# Mutating an antibody Fv against a HicB-like antitoxin

The target is the HicB-like antitoxin domain-containing protein from Secundilactobacillus, possibly a single domain of it.

Target sequence: MAQRLVYPAIFDPTVMINRVQITVPDVPGVKVMGTTNEQAAQKAAEAVGKELVKSNDELPVPSTPGELKTKPGQTVSFIVLDLDEYRK

Starting Fv, numbered sequentially along each chain: VH: EVQLVESGGGLVQPGGSLRLSCAASGYIFSVYFINWVRQAPGKGLEWVGDIFVSGGSTNYNQNFKDRFTISRDKSKNTAYLQMNSLRAEDTAVYYCARGHDLNVALNILGYWGQGTLVTVSS VL: DIQMTQSPSSLSASVGDRVTITCRASESIYGSYGSSYNWFQQKPGKAPKLLIYSASTLQSGVPSRFSGSGSGTDFTLTISSLQPEDFATYYCHQSSLDVSAFGQGTKVEIK

Predicted structure:
């Protein structure tokens, strides 16, 4: 049975014109840039999945969206992934 | 423009099988769920199940889990509903639907296809 | 399983009336990632149309006479001044990663 994972993520269109940066606070090391929110979300899911399969450690507990600190212009949304997609 | 187009409906005998298609366009297919929702004539809406397109994981209304399978082909931007062991009560219009926005974990069904009719009759 | 119960099952009203439809969830579902309470309009022969999501947020392009409210297990759709084009069936819906459940529907007929 595939395991669906969900992590809140910060979408930041203010870092660079015509780009969106996504960071995932609960999965340190994930920072991606896309040309649209959709492309950035796709890259973020891949980056989260690849990061999480590197070890057998317990998976990070997702924060609630209200726990994330944001700056003006940033928004919070979710990154969804099937972890098994990234296991070899 | 986001578009979803169902196809594959028609007349089928009880006990038969049928595969419905949901062709998606206008967005990045892999980052969203596709949901199947059905409506029997004169009845309300009934959620059948969903698939997260990227990894292919599925979730089902327990009433259908033994007979219906949701799948997709990412290269064709298409989701499928495989229906087996069909019964008269499966007669319905079948819709596919996509989430409203990238807050996909809330699964707010903002985009719907036109529906395809499945009739199960001798 | 989550049961969504709408009231009334049907109603008739005149143009200009305020119409209220209520929906009760058998329990409040908060998956690990939250949930949304949604309202749909469906006209005969057409696919459902999203009116309101997250209990009270109006979908783009939906007339402002539609509004939603509620919290916990009790949710309300209000049409402040019923118009002839509002003849339809209305469905409440609870959605999350883990749950998708529709109410049985409320048919609204214009007198």
């Amino acid at each position: 049975m595939a395991q669906r994972l969900v992590y809140p993520a910060i979408f930041d269109p203010t870092v660079m014109i015509n780009r969106v940066q996504i960071t995932v606070p609960d999965v340190p090391g994930v920072k991606v840039m896309g040309t649209t929110n959709e492309q950035a979300a796709q890259k973020a899911a891949e980056a989260v999945g690849k990061e999480l399969v590197k070890s057998n450690d317990e998976l990070p507990v997702p924060s609630t969206p209200g726990e994330l600190k944001t700056k003006p212009g940033q928004t919070v949304s979710f990154i969804v992934l099937d972890l098994d997609e990234y296991r070899k | 423009e986001v578009q979803l187009v169902e196809s594959g409906g028609g007349l089928v005998q009880p006990g038969g099988s049928l595969r419905l298609s949901c062709a998606a366009s206008g967005y990045i297919f892999s980052v969203y769920f596709i949901n199947w929702v059905r409506q029997a004539p004169g009845k309300g809406l009934e959620w059948v199940g969903d698939i997260f397109v990227s990894g292919g994981s599925t979730n089902y209304n327990q009433n259908f889990k033994d007979r219906f399978t949701i799948s997709r082909d990412k290269s064709k931007n298409t989701a499928y509903l495989q229906m087996n062991s069909l019964r008269a009560e499966d007669t319905a219009v079948y819709y596919c639907a996509r989430g409203h926005d990238l807050n996909v974990a809330l699964n707010i069904l903002g985009y719907w296809g036109q529906g395809t009719l499945v009739t199960v009759s001798s | 399983d989550i049961q969504m119960t709408q009231s009334p099952s049907s109603l008739s009203a005149s143009v200009g009336d305020r119409v209220t439809i209520t929906c009760r969830a058998s329990e409040s579902i908060y998956g690990s990632y939250g949930s949304s309470y949604n309202w749909f309009q469906q006209k005969p022969g057409k696919a459902p149309k999203l009116l309101i999501y997250s209990a009270s947020t109006l979908q783009s392009g939906v007339p402002s006479r539609f509004s939603g409210s509620g919290s916990g297990t009790d949710f309300t759709l209000t049409i402040s001044s019923l118009q002839p084009e509002d003849f339809a069936t209305y469905y409440c819906h609870q959605s999350s990663l883990d749950v998708s459940a529709f109410g049985q529907g409320t048919k609204v007929e214009i007198k």

Every structure and effect described here is a computed prediction, not a measurement.

## Step 1

The variant with VH p.Phe52Ile, p.Ser57Leu and p.Leu102Ile shows a large loss of predicted affinity against the starting design, our initial reference. No reliable pose emerges. In the reference, CDR-H2 Phe52 lies against target Val80 and Leu81, Ser57 hydrogen-bonds to target Arg4 and Asp82, and CDR-H3 Leu102 touches target Asn37 and Glu38. Losing the ring and the hydroxyl could both be costly, but we cannot separate the effects.

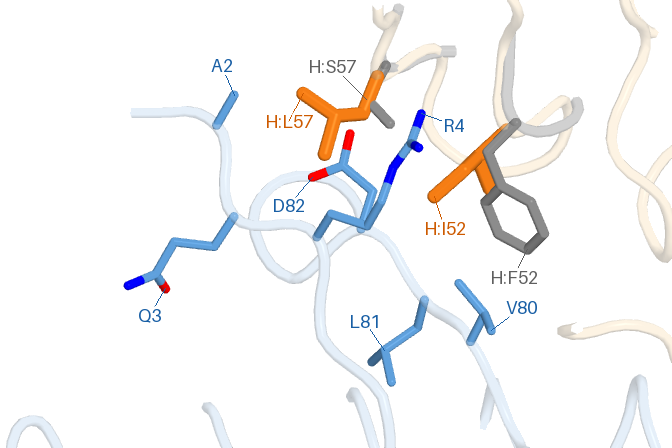
VH p.Ser57Leu and p.Phe52Ile near target Arg4, Val80, Leu81 and Asp82, with old side chains gray, new ones orange and target residues blue. The close-ups each come from a single predicted structure, whose polar contacts are dashed; the description keeps to bonds found in a majority of the models.

## Step 2

Next come VH p.Ser30Phe, p.Asp50Tyr and p.Leu102Ile, and predicted binding declines steeply. Again the complex cannot be placed with confidence. Aromatic rings replace VH Ser30, which hydrogen-bonds to target Gln42, and VH Asp50, which forms a salt bridge with target Arg4. Those polar pairings may matter, though neither is tested alone here.

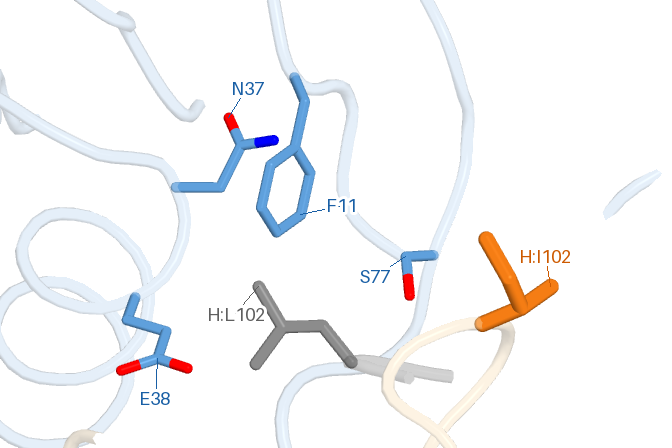
VH p.Leu102Ile, overlaid on the reference pose, with target Phe11, Asn37, Glu38 and Ser77.

## Step 3

Introducing VL p.Gly34Leu raises predicted binding. The CDR-L1 glycine makes no stable contact, whereas leucine reaches Phe78 on a target strand, and covering that ring probably explains the gain. Nearby, VL Tyr33 trades target Val6 for Thr64 and Pro65, and VL Leu97 adds a backbone hydrogen bond to target Arg4. This becomes the reference.

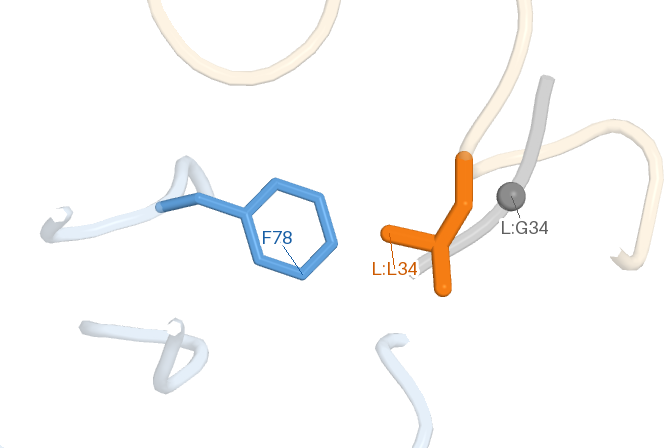
VL p.Gly34Leu beside target Phe78.

## Step 4

The binder is altered by VH p.Phe33Ile, VH p.Ser54Ala and VL p.Leu97Arg, and its modelled grip loosens. VH Ile33 keeps target Arg4 but lets go of Val80. VH Ala54 lacks the hydroxyl that bonded to target Glu85, which also loses its salt bridge with VH Lys74. VL Arg97 leaves target Arg4 and Val80 for Val6, perhaps repelled by the like charge. Any of these could contribute.

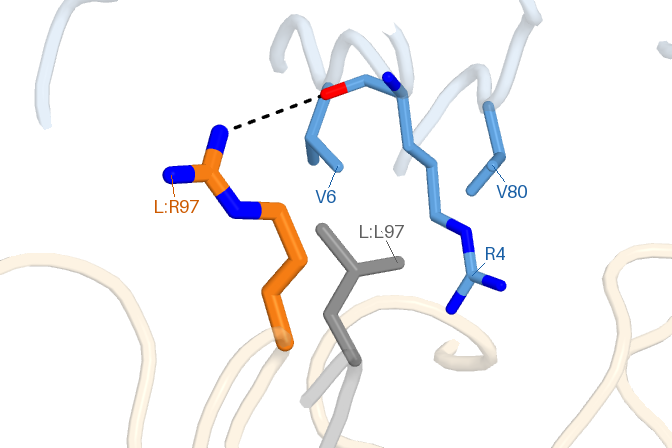
VL p.Leu97Arg with target Arg4, Val6 and Val80.

## Step 5

With VH p.Asp50Trp alone, predicted affinity falls sharply. Tryptophan rests against target Arg4 but cannot replace the salt bridge, and the hydrogen bonds to that arginine from VH Ser57 and VL Leu97 disappear too. I infer that the carboxylate holds Arg4 in place for its other partners, which also fits the tyrosine in step 2.

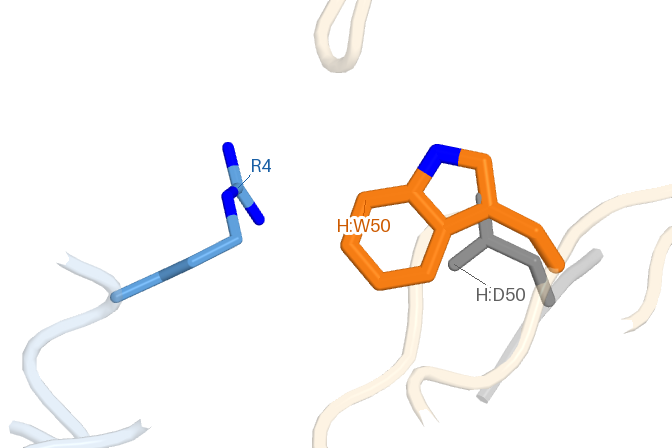
VH p.Asp50Trp beside target Arg4.

## Step 6

Here the mutation is VH p.Tyr32Lys, in CDR-H1, and the outcome is a large decline in predicted binding. Tyrosine both packs against and hydrogen-bonds to Glu38 on a target helix. Lysine keeps only the packing and forms no salt bridge. A well-placed ring and hydroxyl apparently serve this glutamate better than a flexible positive charge.

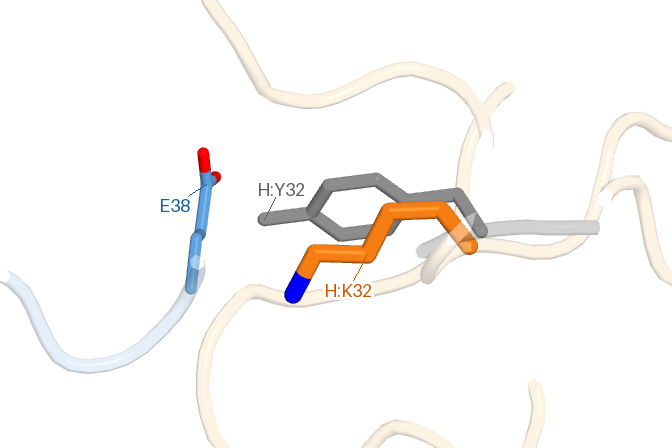
VH p.Tyr32Lys beside target Glu38.

## Step 7

Introducing VH p.Tyr27Gln, p.Phe52Tyr and p.Gly56Ile greatly lowers predicted binding. There is no trustworthy pose to inspect. In the reference, VH Tyr27 only grazes target Glu38, Phe52 covers target Val80 and Leu81, and the Gly56 backbone bonds to target Asp82. A branched residue might distort that loop, or a hydroxyl might sit badly on the hydrophobic strand.

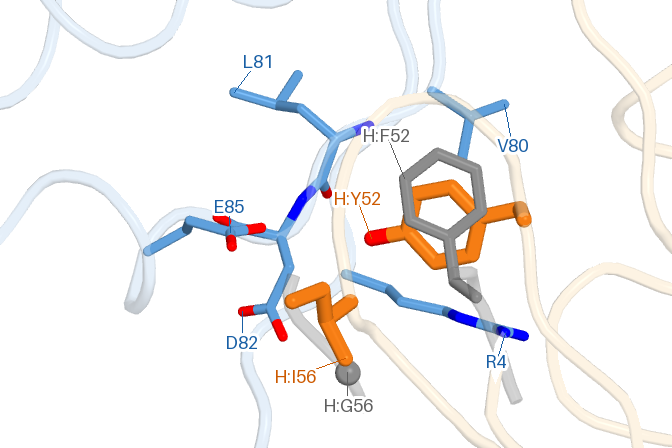
VH p.Phe52Tyr and p.Gly56Ile with target Arg4, Val80, Leu81, Asp82 and Glu85.

## Step 8

CDR-H2 is altered by VH p.Ile51Phe, p.Ser57Gly and p.Asn59Leu, and the predicted hold weakens greatly. VH Gly57 retains only a backbone bond to target Arg4, giving up the serine's side-chain bonds and target Asp82. VH Leu59 now packs against that arginine, while position 51 still just brushes it. The pose shifts, pulling VH Ile28 off target Glu38 and Gln39, and a new salt bridge from VH Arg72 to Glu38 evidently does not compensate.

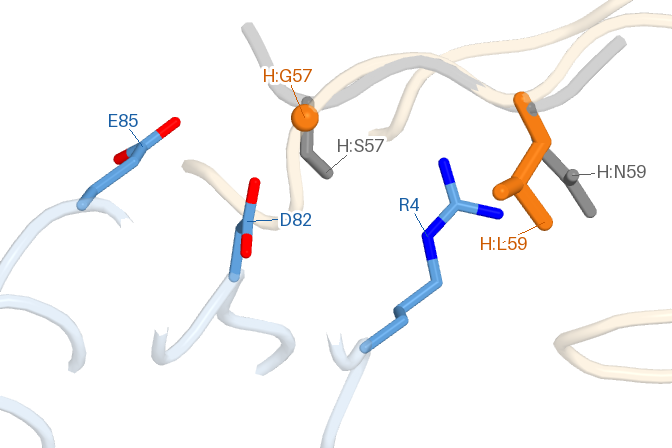
VH p.Ser57Gly and p.Asn59Leu with target Arg4, Asp82 and Glu85, the reference binder overlaid on the new pose.

## Step 9

The variant VH p.Ile28Lys loses predicted affinity. Isoleucine packs against target Glu38 and Gln39 and makes a backbone hydrogen bond to Glu38. Lysine keeps only the Glu38 packing, although VH Val31 now touches that residue too. As in step 6, no salt bridge appears, so a nonpolar side chain may fit this helix face better.

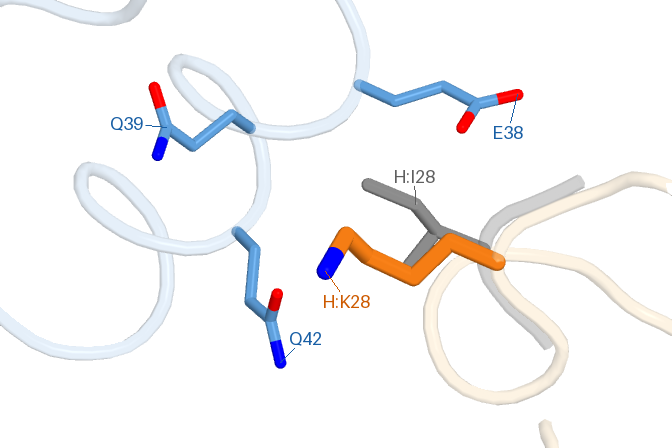
VH p.Ile28Lys with target Glu38, Gln39 and Gln42.

## Step 10

The mutations are now VH p.Ile28Asn, VH p.Ala105Tyr and VL p.Tyr33Phe, and the result is a decline in predicted binding. VH Asn28 keeps hold of target Glu38 and hydrogen-bonds to target Gln42, while VH Ser30 loses its own bond there. VH Tyr105 gives up the alanine's contact with target Phe78. VL Phe33 leaves target Thr64, Pro65 and Phe78, merely skimming Val6 and Pro62. VH Leu106 moves onto Phe78, but the rearranged packing may be poorer.

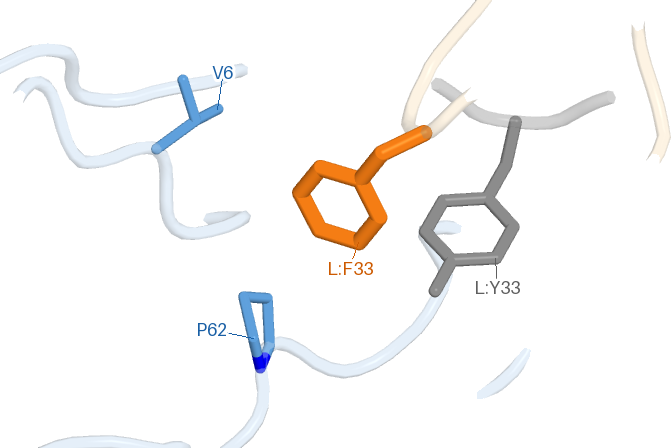
VL p.Tyr33Phe with target Val6 and Pro62, the reference binder overlaid on the new pose.

## Step 11

Introducing VH p.Tyr27Val lowers predicted binding. The tyrosine hardly reaches target Glu38 and valine makes no lasting contact, so direct interactions explain little. However, neighbouring VH Ile28 loses its backbone bond to Glu38, suggesting that the ring supports the shape of CDR-H1.

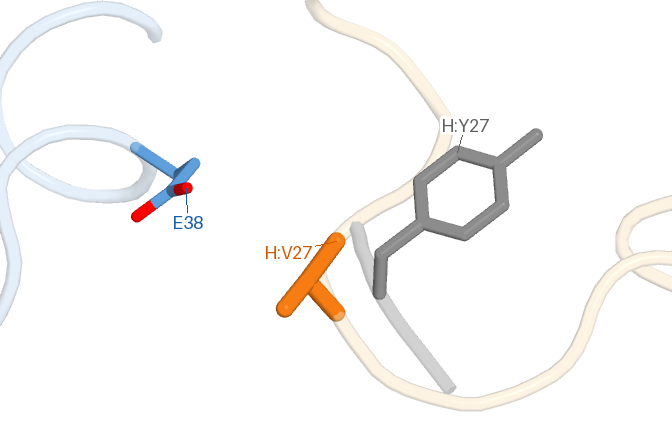
VH p.Tyr27Val near target Glu38.

## Step 12

The binder receives VH p.Val31Asn, p.Phe52Asp and p.Ser54Asn, and its predicted grip slackens drastically. No dependable pose is found. In the reference, these positions meet target Gln42, the Val80 and Leu81 pair, and Glu85, respectively. A carboxylate facing hydrophobic residues, close to target Asp82, is a plausible but unproven culprit.

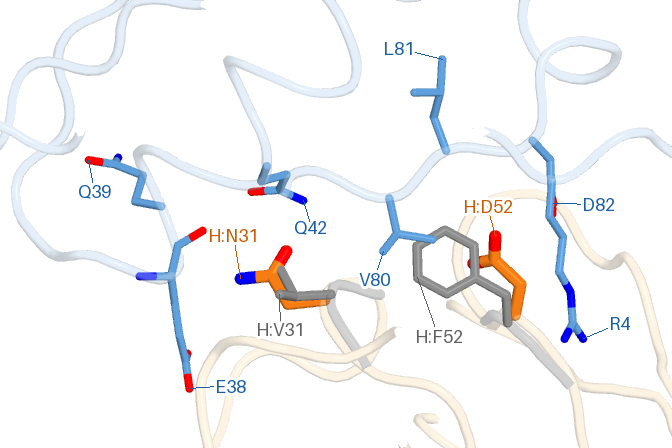
VH p.Phe52Asp and p.Val31Asn, overlaid on the reference pose, with target Glu38, Gln42, Val80, Leu81 and Asp82.

## Step 13

For VH p.Ser30Gln, p.Ile51Ser and p.Thr58Asn together, predicted affinity drops heavily. VH Gln30 loses the serine's hydrogen bond to target Gln42. Positions 51 and 58 scarcely touch target Arg4 before or after, yet VH Ser54 and Gly55 release target Glu85, and Gly56 releases Asp82. The two replaced CDR-H2 residues may therefore help brace their loop.

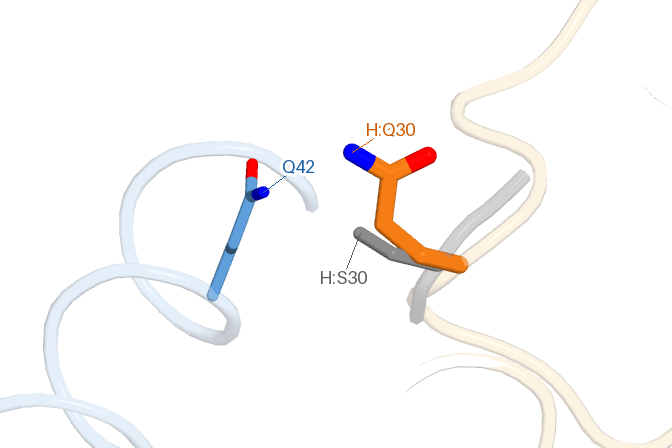
VH p.Ser30Gln beside target Gln42.

## Step 14

The next mutations are VH p.Ile28Leu, VH p.Leu102Ile and VL p.Gly31Asp, and predicted binding improves. VH Leu28 preserves the packing and backbone bond to target Glu38 while exchanging Gln39 for Gln42. VH Ile102 makes a backbone hydrogen bond to target Ser77, which leucine only grazed. VL position 31 has no persistent contact either way.

Credit cannot be divided, but Ile102 is tolerated here, which points toward its companions in steps 1 and 2. All three mutations enter the reference.

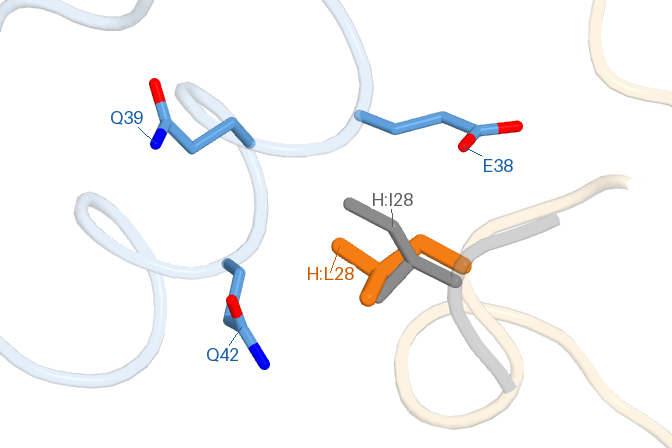
VH p.Ile28Leu with target Glu38, Gln39 and Gln42.

## Step 15

Introducing VH p.Val31Asn, p.Ile51Asp and p.Ile102Ser lowers predicted binding severely. The pose is too uncertain to read. In the reference, VH Val31 lies against target Glu38 and Gln42, Ile51 is marginal to Arg4, and Ile102 bonds to Ser77. All three become polar, which could undermine both packing and loop support.

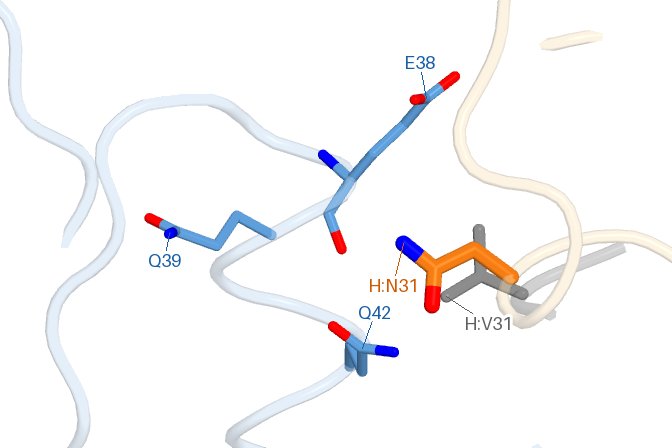
VH p.Val31Asn, overlaid on the reference pose, with target Glu38, Gln39 and Gln42.

## Step 16

CDR-H3 is altered by VH p.His100Phe, and the modelled grip tightens. Histidine has no consistent contact, but phenylalanine settles against target Phe78 and Val80. VH Ile102 adds packing on target Phe11 and Asn37, while VH Asn103 leaves Phe78 to hydrogen-bond with Asn37. Covering the hydrophobic strand seems to outweigh small losses elsewhere, such as VH Val31 leaving target Glu38. This is the new reference.

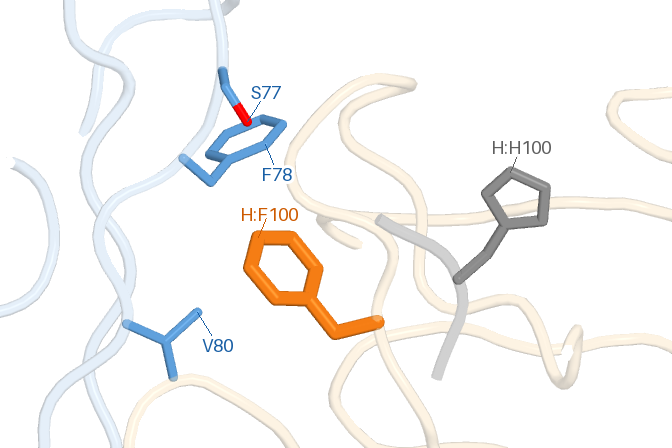
VH p.His100Phe with target Ser77, Phe78 and Val80, the previous binder overlaid on the new pose.

## Step 17

The variant with VH p.Leu28Glu, p.Ser54Thr and p.Phe100Tyr suffers a large loss of predicted affinity. VH Glu28 puts a like charge beside target Glu38 and loses the backbone bond to it. VH Thr54 no longer bonds to target Glu85, and neither do Gly55 and Lys74. VH Tyr100 keeps target Val80 but swaps packing on Phe78 for a hydrogen bond to its backbone. Each is a possible cause.

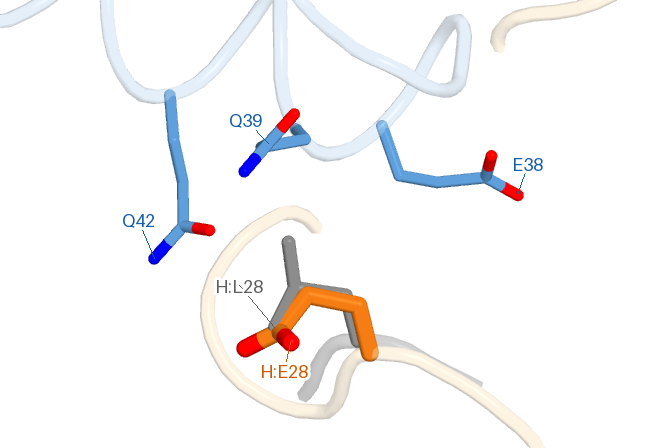
VH p.Leu28Glu with target Glu38, Gln39 and Gln42.

## Step 18

The mutation here is VH p.Tyr32Trp, and predicted binding declines. Tryptophan keeps both the hydrogen bond and the packing with target Glu38, so local contacts do not explain the result. VH Ile102 loses target Asn37 and VL Leu97 loses its backbone bond to target Arg4, hinting that the larger ring disturbs the overall fit.

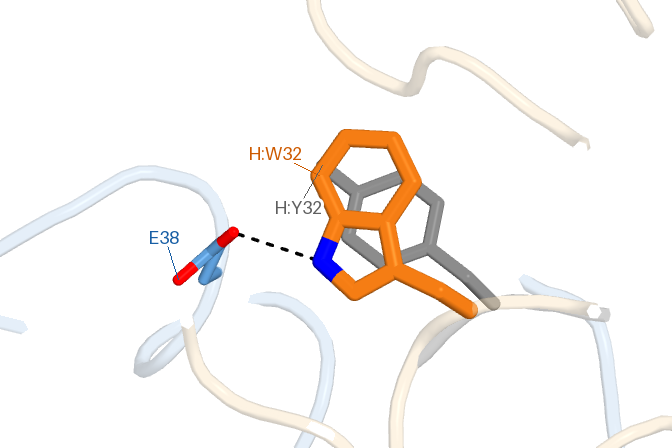
VH p.Tyr32Trp beside target Glu38.

## The resulting design and what the target wants

The best design is the reference from step 16, carrying VH p.Ile28Leu, p.His100Phe and p.Leu102Ile with VL p.Gly31Asp and p.Gly34Leu. Its interface is modelled with confidence, and its predicted binding is far better than at the start.

Final sequence: VH: EVQLVESGGGLVQPGGSLRLSCAASGYLFSVYFINWVRQAPGKGLEWVGDIFVSGGSTNYNQNFKDRFTISRDKSKNTAYLQMNSLRAEDTAVYYCARGFDINVALNILGYWGQGTLVTVSS VL: DIQMTQSPSSLSASVGDRVTITCRASESIYDSYLSSYNWFQQKPGKAPKLLIYSASTLQSGVPSRFSGSGSGTDFTLTISSLQPEDFATYYCHQSSLDVSAFGQGTKVEIK

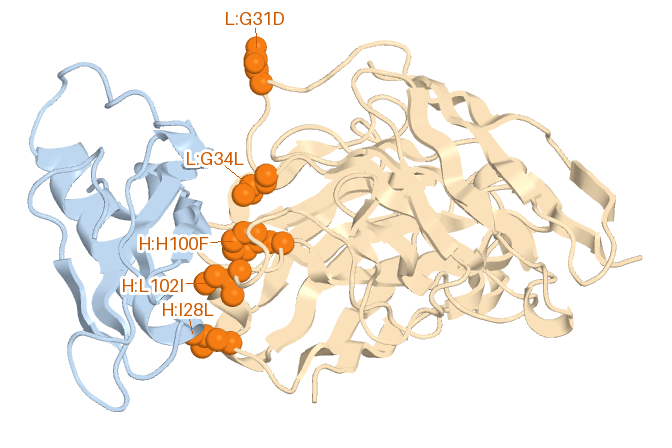
The whole final complex, with the target pale blue, the binder pale orange and side chains that differ from the start as orange spheres.

The predictions favor hydrophobic cover over target Phe78 and Val80. Both gains from single mutations, VL Leu34 and VH Phe100, come from reaching this strand from positions that had no stable contact. VH Phe33, Phe52 and Ala105 and VL Tyr33 complete the patch, with VH Ile102 alongside at target Ser77 and Phe11.

Around target Arg4, Asp82 and Glu85, they favor a precise polar network: a carboxylate at VH 50, serines at VH 54 and 57, glycines at VH 55 and 56, and framework VH Lys74. On the helix bearing target Glu38 and Gln42, they favor aliphatic side chains at VH 28 and 31, serine at VH 30 and tyrosine at VH 32.

They disfavor aromatic bulk at VH 50, lysine at VH 28 or 32, tryptophan at VH 32 and valine for the loop-supporting VH Tyr27. Every variant replacing VH Ile51, Phe52, Ser54 or Ser57 also fares worse in the models, though always alongside other mutations, so that warning is less certain.